# Exploring a nanobody's interface with a DUF211 protein

The target is a DUF211 domain-containing protein from Thermoprotei.

Target sequence: MIKRLVLDVLIPIKGPSIVDIAENLSRVKGVNAVNITVKEVDVETQNIIVVIEGENIDFGETRVLIEELGGVIHSVDQVVAGKKIVEVPREIYEEL

Starting nanobody: QVQLQESGGGLVQAGGSLKLSCTASGLTSPVIYMGWFRQIARKKREFVASIRVVLGDTNYLDSVKGRFIISRDDAKNTLYLQMNSLKPEDTAVYYCAAMVLRGDPGDTDSYDYWGQGTQVTVSS

Structure prediction before any mutation:
């Protein structure tokens, strides 16, 4: 059961906004919260970090919806699954 | 301004066929689903068929499965409903709908834009 996804996503500047993307993702079954933060902006694209938390998140639908909204998932940077959230220990986090 | 315009309705004898069309204009957001709904007099709008626009997945009301075919022409931005083996109980106003904010494709409340409807009348 997936509780958190952290995705590195590329979106075009001339497309649906991060507001539209966040609102759509928040409606996916199992999603309780969405945070989208812009990491970098280029001439034609922007790189965003998408954090999704919830209960039994459907990764397949999440990926499809991001793609339908014009995004490309560059990487899945974090996945938290199971009965509870386990955070990354400080020692490992600083090594990253 | 978003506009959905249905066409192709009319009077047909039981056992006959009709093809409904719906053209969409003014959409500025990606469309997740498109669907057909129908309303028999004084009843709630009833789901008929939906298509997931990018994936092409379709769903149908059980009573129309095998008789109705939803399809879409991306180049023309046009949604179709081929209705075969029509029955008098298919008589209704048929509505085209578009979903831009993800929801349940079978739920009227999930669709953000609606056409004005086209009457289909099936005589015995």
């Amino acid at each position: 059961m997936i509780k958190r996804l952290v995705l590195d996503v590329l979106i075009p500047i001339k497309g649906p906004s991060i507001v539209d993307i966040a609102e759509n993702l928040s409606r996916v079954k199992g999603v309780n919260a969405v945070n989208i933060t812009v990491k970098e902006v280029d001439v034609e694209t922007q790189n965003i970090i998408v954090v999704i938390e919830g209960e039994n998140i459907d990764f397949g639908e999440t990926r499809v919806l991001i793609e339908e909204l014009g995004g490309v998932i560059h990487s899945v940077d974090q996945v938290v699954a199971g009965k509870k959230i386990v955070e990354v220990p400080r020692e490992i986090y600083e090594e990253l | 301004q978003v506009q959905l315009q249905e066409s192709g309705g009319g009077l047909v004898q039981a056992g006959g066929s009709l093809k409904l069309s719906c053209t969409a204009s003014g959409l500025t957001s990606p469309v997740i689903y498109m669907g057909w709904f129908r309303q028999i007099a004084r009843k709630k709008r009833e789901f008929v068929a939906s298509i997931r626009v990018v994936l092409g997945d379709t769903n149908y009301l059980d009573s129309v499965k095998g008789r109705f075919i939803i399809s879409r022409d991306d180049a023309k931005n046009t949604l179709y409903l081929q209705m075969n083996s029509l029955k008098p109980e298919d008589t209704a106003v048929y509505y085209c709908a578009a979903m831009v904010l993800r929801g349940d494709p079978g739920d009227t409340d999930s669709y953000d834009y609606w056409g004005q409807g086209t009457q289909v009348t099936v005589s015995s």

Numbering runs sequentially along each chain, without an antibody numbering scheme. The target's site comprises helical residues D20, E23, N24, R27, E61, V64, L65, E68 and L69, plus loop residues P16 and V28.

All structures and outcomes here are computed predictions, plausible but untested by experiment. Each candidate is made from the best design so far, called the parent, and its substitutions are dropped unless it becomes the new parent. Substitutions are always in the binder, within its CDR loops.

## R102I

Q: In CDR3, R102 forms a salt bridge with target E61, rests against L65 and hydrogen-bonds to N24 through its backbone. Is R102I good or bad for predicted binding?

A: Good, and this candidate becomes the parent. I102 gives up the salt bridge but keeps the other contacts. Elsewhere, binder S29 gains a hydrogen bond to target D20, and binder I32 and R52 pack against L69 and E68 respectively. A compact nonpolar side chain probably suits the surface around L65 better than a flexible, charged one.

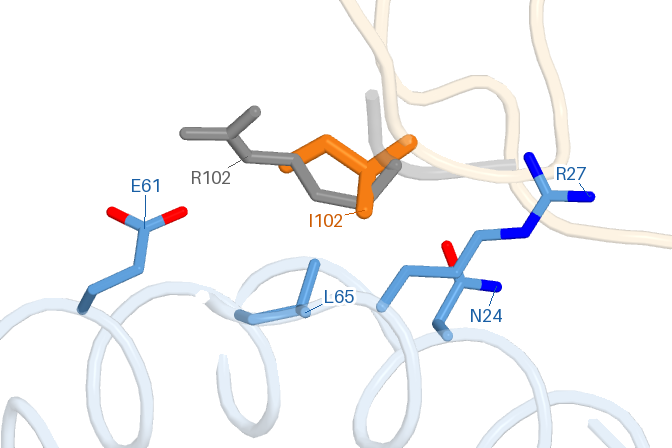
R102I beside target N24, R27, E61 and L65, with the old side chain gray, the new one orange and target residues blue. These views use one predicted model apiece and draw its polar contacts as dashes; some don't hold up in repeat predictions, and the text doesn't count them.

## V100I

Q: V100, in CDR3, makes a backbone hydrogen bond to target N24. Would the V100I candidate be expected to bind better or worse than the parent?

A: Neither; about the same. The bond persists, and the extra carbon finds no partner on the target.

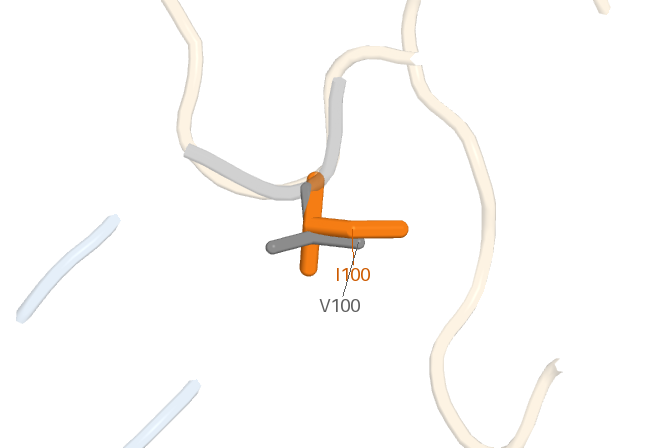
V100I, with no target residue near enough to draw.

## R52K and V54T

Q: In CDR2, R52 forms salt bridges with target E61 and E68, and both it and V54 lie against E68. Does predicted binding improve with R52K and V54T?

A: No, it is far worse, with no reliable placement on the target. Lysine keeps the charge but may not span both glutamates as arginine's broad tip does. The more polar threonine could also be responsible.

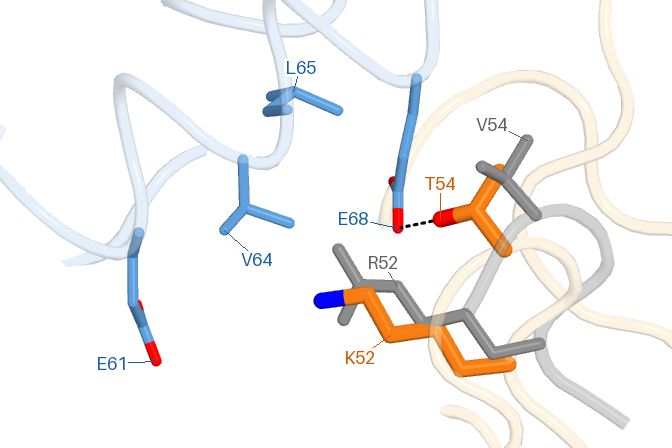
R52K and V54T near target E61, V64, L65 and E68.

## S29I and I32D

Q: In CDR1, S29 hydrogen-bonds to target D20, while I32 touches L65 and L69. Where do predictions put the S29I and I32D candidate relative to the parent?

A: Far below it, and its position is uncertain. Aspartate would bring a negative charge against leucines and near E68, a likely mismatch, though the two substitutions cannot be separated.

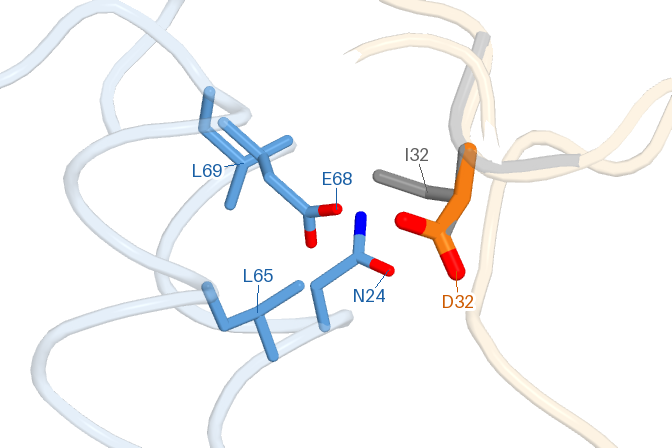
I32D laid onto the parent's pose, with target N24, L65, E68 and L69.

## I102N

Q: I102 contacts target L65, and its backbone bonds to N24. Is I102N good or bad for modelled binding?

A: Very bad; no dependable complex emerges. Asparagine is close to isoleucine in size, so its polar amide, a poor partner for leucine, is the likely problem.

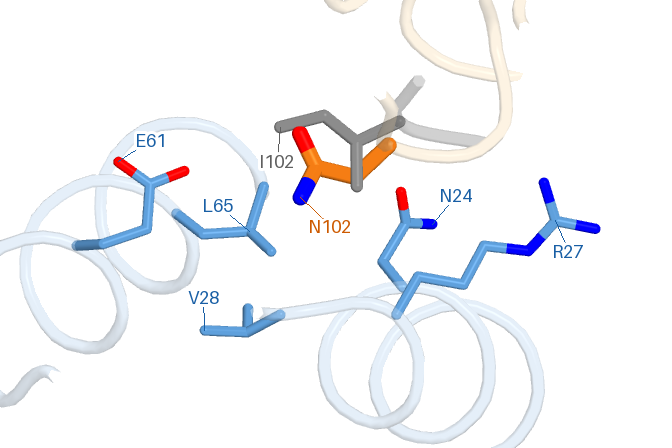
I102N with target N24, R27, V28, E61 and L65.

## L101F

Q: L101, in CDR3, leans on target R27. Would the L101F candidate be predicted to bind better or worse than the parent?

A: Better, making it the new parent. F101 spreads across target D20, E23, N24 and R27. The flat ring seems to cover enough of this helix to outweigh losing the S29 bond to D20 and the I32 contact with L69.

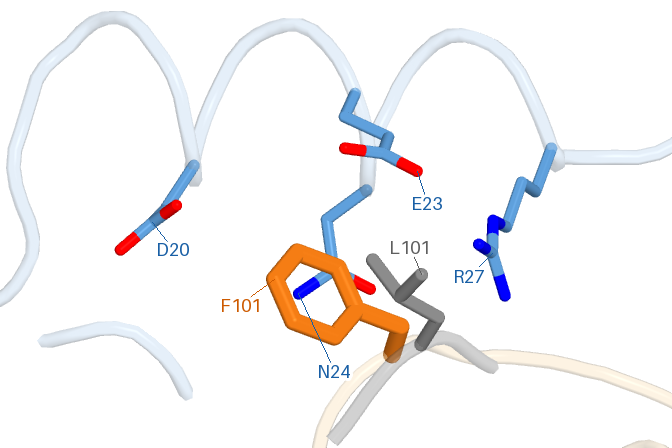
L101F with target D20, E23, N24 and R27.

## R52I

Q: R52 pairs with target E61 and E68. Is the binder expected to bind better with R52I?

A: No, far worse, and it finds no convincing pose. Isoleucine cannot form salt bridges, and this lone substitution suggests that arginine anchors the interface here.

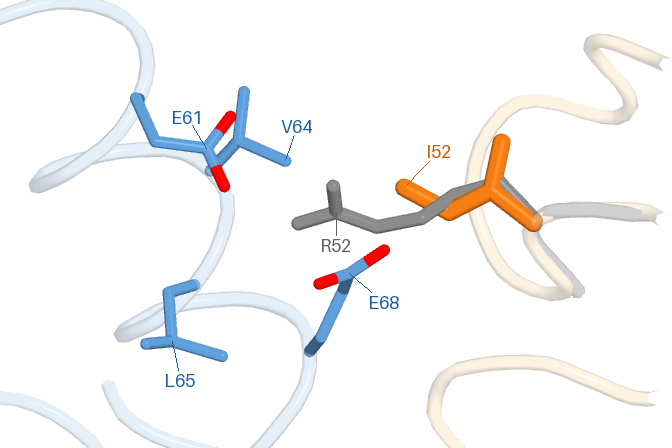
R52I laid onto the parent's pose, with target E61, V64, L65 and E68.

## V100L

Q: V100 still reaches target N24 through its backbone. Where does the V100L candidate land against the parent in predicted binding?

A: On par. The hydrogen bond remains. As with V100I, the side chain appears to contribute little.

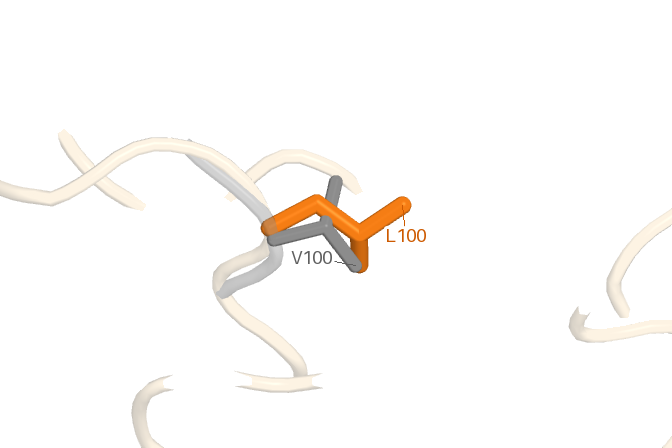
V100L, with no target residue within drawing range.

## L55I and F101P

Q: L55, in CDR2, touches target V64, and F101 covers D20, E23, N24 and R27. Are L55I and F101P good or bad for predicted binding?

A: Very bad. I55 still touches V64, but P101 meets only E23 and R27, and binder V100 loses its bond to N24. Proline may both shrink the contact and distort the loop, although L55I could share the blame.

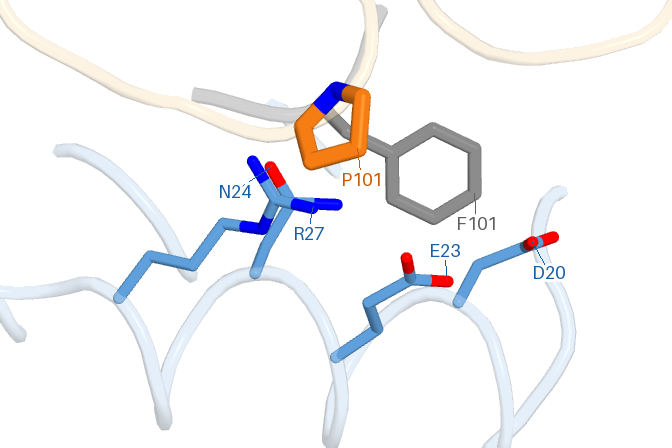
F101P with target D20, E23, N24 and R27.

## L55F and I102Q

Q: L55 sits against target V64. I102 now touches R27 and L65, with its backbone bound to N24. Would L55F with I102Q be expected to bind better or worse than the parent?

A: Far worse, with no trustworthy binding arrangement. Glutamine may repeat asparagine's polar mismatch at 102, but the bulkier F55 is never tested alone.

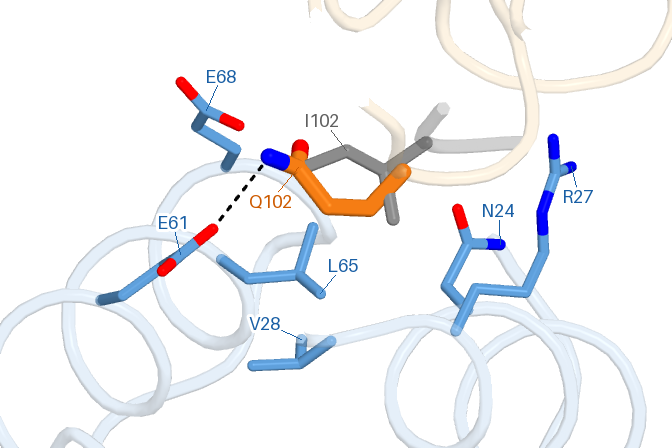
I102Q with target N24, R27, V28, E61, L65 and E68.

## I102L

Q: I102 nestles against target R27 and L65 and bonds to N24. Does modelled binding improve with I102L?

A: No, it is about the same, so isoleucine stays. L102 keeps the N24 bond and touches R27, V28, E61 and L65, while its backbone and that of binder F101 gain bonds to R27. Either branched nonpolar side chain seems to fit, and added contacts need not mean a better design.

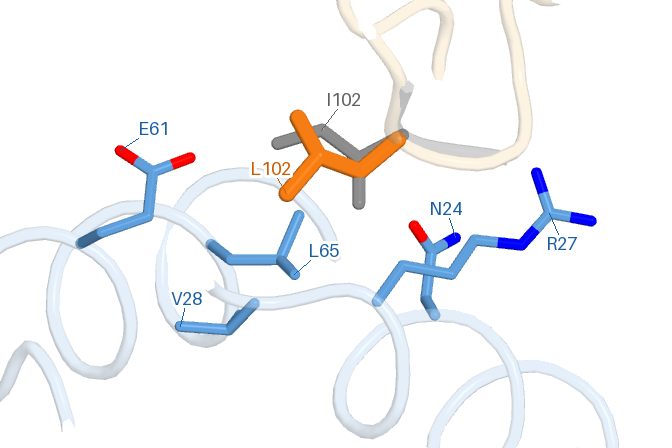
I102L with target N24, R27, V28, E61 and L65.

## S29L and V54H

Q: S29 now has no lasting target contact, and V54 rests on target E68. Where do predictions place the S29L and V54H candidate relative to the parent?

A: Above it, so both substitutions carry into the new parent. L29 reaches target P16 and D20, H54 keeps the E68 contact, and binder F101 lets go of D20. Leucine against proline's nonpolar ring is a plausible gain, but neither substitution can be credited alone.

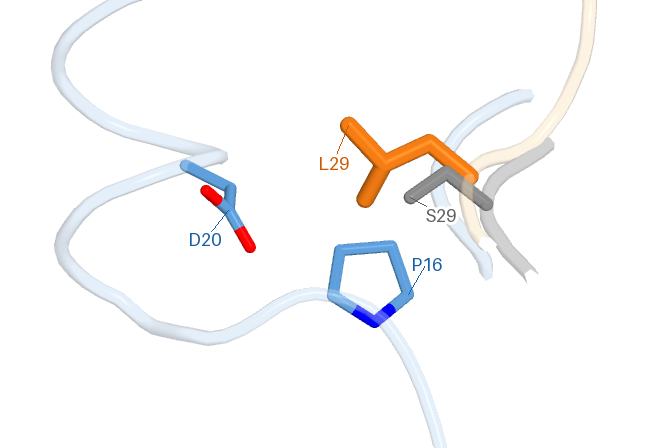
S29L with target P16 and D20.

## P30T and F101Y

Q: P30, in CDR1, lies against target P16 and L69, while F101 covers E23, N24 and R27. Are P30T and F101Y good or bad for computed binding?

A: Very bad. Y101 keeps phenylalanine's contacts, but T30 touches only L69. Binder L29 also loses P16, and I32 loses E68. These losses point toward a disturbed CDR1 without ruling out a cost from tyrosine's hydroxyl.

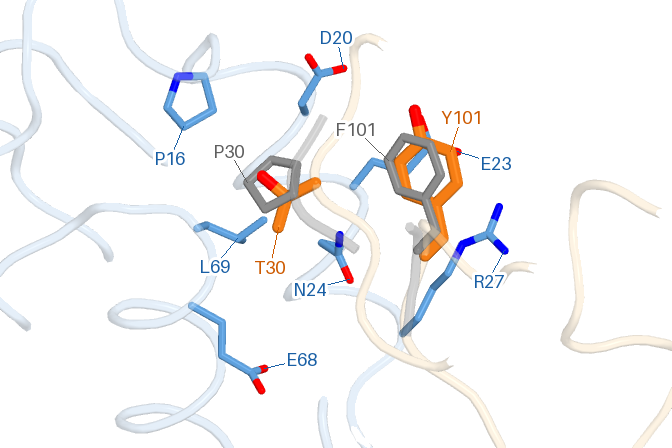
P30T and F101Y with target P16, D20, E23, N24, R27, E68 and L69.

## I102S

Q: I102 packs against target R27, V28 and L65 and keeps its backbone bond to N24. Would the I102S candidate be predicted to bind better or worse than the parent?

A: Far worse; its location on the target is unresolved. Small, polar serine probably leaves this largely nonpolar patch uncovered.

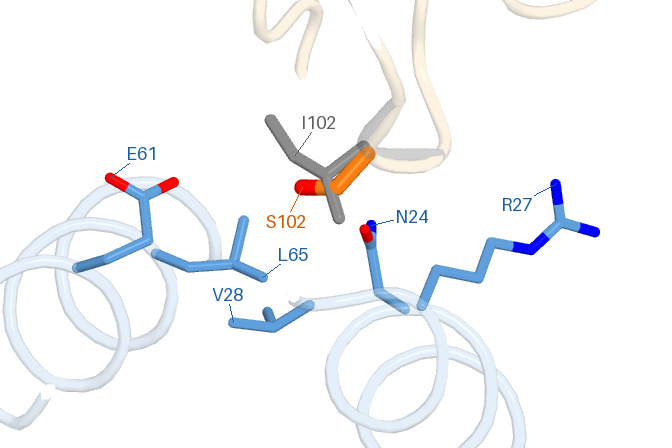
I102S laid onto the parent's pose, with target N24, R27, V28, E61 and L65.

## R52W and H54S

Q: R52 bridges target E61 and E68, and H54 also touches E68. Is binding expected to improve with R52W and H54S?

A: No, it is far worse, without a credible pose. Tryptophan offers bulk but no charge, which fits a need for arginine, although serine's shorter reach may also matter.

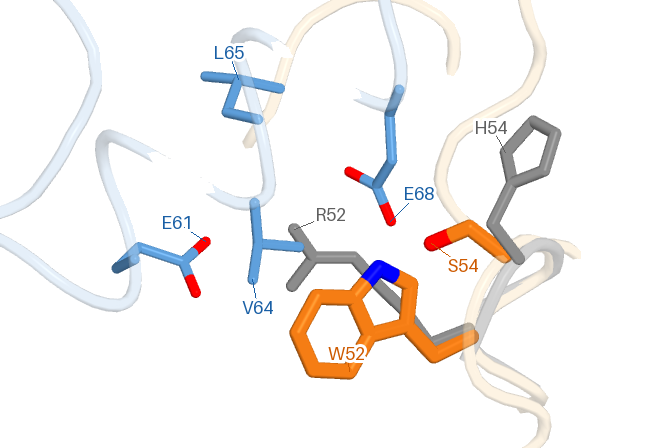
R52W and H54S laid onto the parent's pose, with target E61, V64, L65 and E68.

## P30R

Q: P30 contacts target P16 and L69. Where does the P30R candidate land against the parent in modelled binding?

A: Far below it. R30 touches the same residues and binder I32 loses E68, while F101 gains a D20 contact and a backbone bond to R27. These contacts do not explain so large a drop; proline's rigidity may be what is missing.

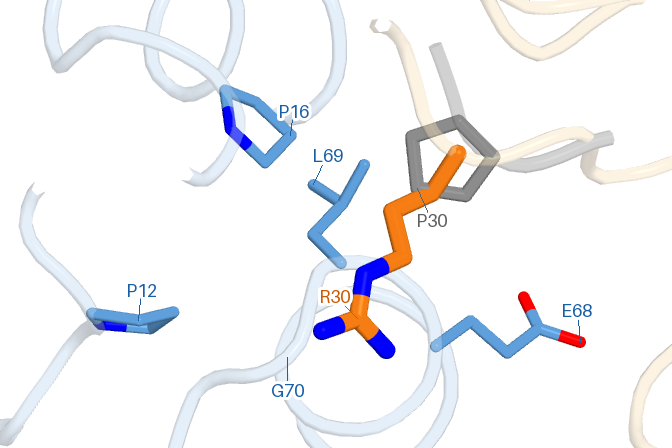
P30R with target P12, P16, E68, L69 and G70.

## P30L

Q: P30 sits against the nonpolar target pair P16 and L69. Is P30L good or bad for predicted binding?

A: Very bad, with no clear docking position. Nonpolar character alone seems insufficient. Together with the other substitutions here, this suggests that proline's compact ring or its hold on the backbone matters.

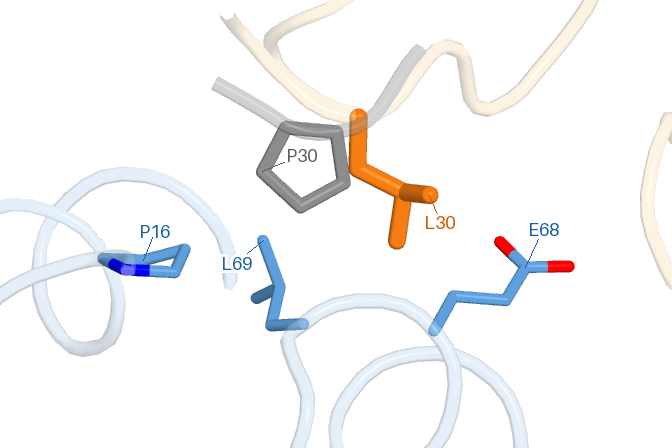
P30L with target P16, E68 and L69.

## F101N

Q: F101 lies across target E23, N24 and R27. Would the F101N candidate be expected to bind better or worse than the parent?

A: Worse. N101 trades the ring's packing for a hydrogen bond to N24. Binder L29 shifts from D20 to G15, I32 loses L65 and V100 loses its N24 bond, while I102 gains N24 packing and a backbone bond to R27. The new bonds apparently cannot replace broad surface coverage.

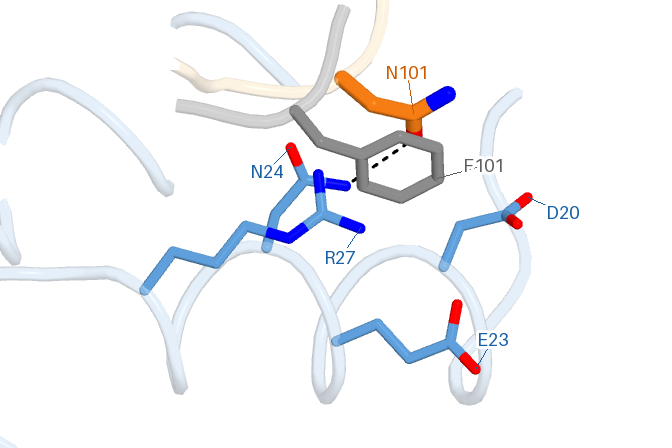
F101N with target D20, E23, N24 and R27.

## The final design

The best design overall carries S29L, V54H, L101F and R102I. It is predicted to bind far better than the start, with a confidently modelled interface.

Final sequence: QVQLQESGGGLVQAGGSLKLSCTASGLTLPVIYMGWFRQIARKKREFVASIRVHLGDTNYLDSVKGRFIISRDDAKNTLYLQMNSLKPEDTAVYYCAAMVFIGDPGDTDSYDYWGQGTQVTVSS

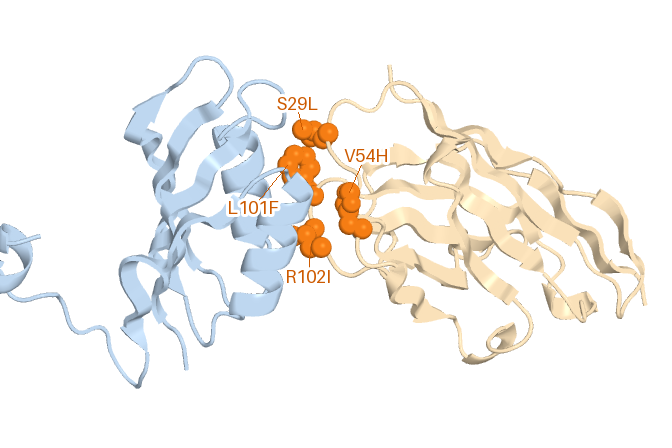
The final complex, with the target pale blue, the binder pale orange and side chains that differ from the start as orange spheres.

## What this target wants

The predictions favor nonpolar packing around a charged anchor. That anchor is binder R52, paired with target E61 and E68. Every candidate replacing it fares far worse, though only isoleucine is tested alone.

In CDR3, they favor isoleucine or leucine at 102 against target R27, V28 and L65, and phenylalanine at 101 across E23, N24 and R27. The backbones of 100 and 102 bond to N24, and valine, isoleucine and leucine serve about equally at 100.

In CDR1, they favor proline at 30 against target P16 and L69. L29 near P16 and H54 on E68 help as a pair. The nonpolar contacts of I32 with L65 and L55 with V64 persist, although neither position is varied alone.

The predictions argue against polar side chains at 102, asparagine at 101, and replacing P30 or R52. Aspartate at 32 and proline at 101 also look risky, on the weaker evidence of paired substitutions.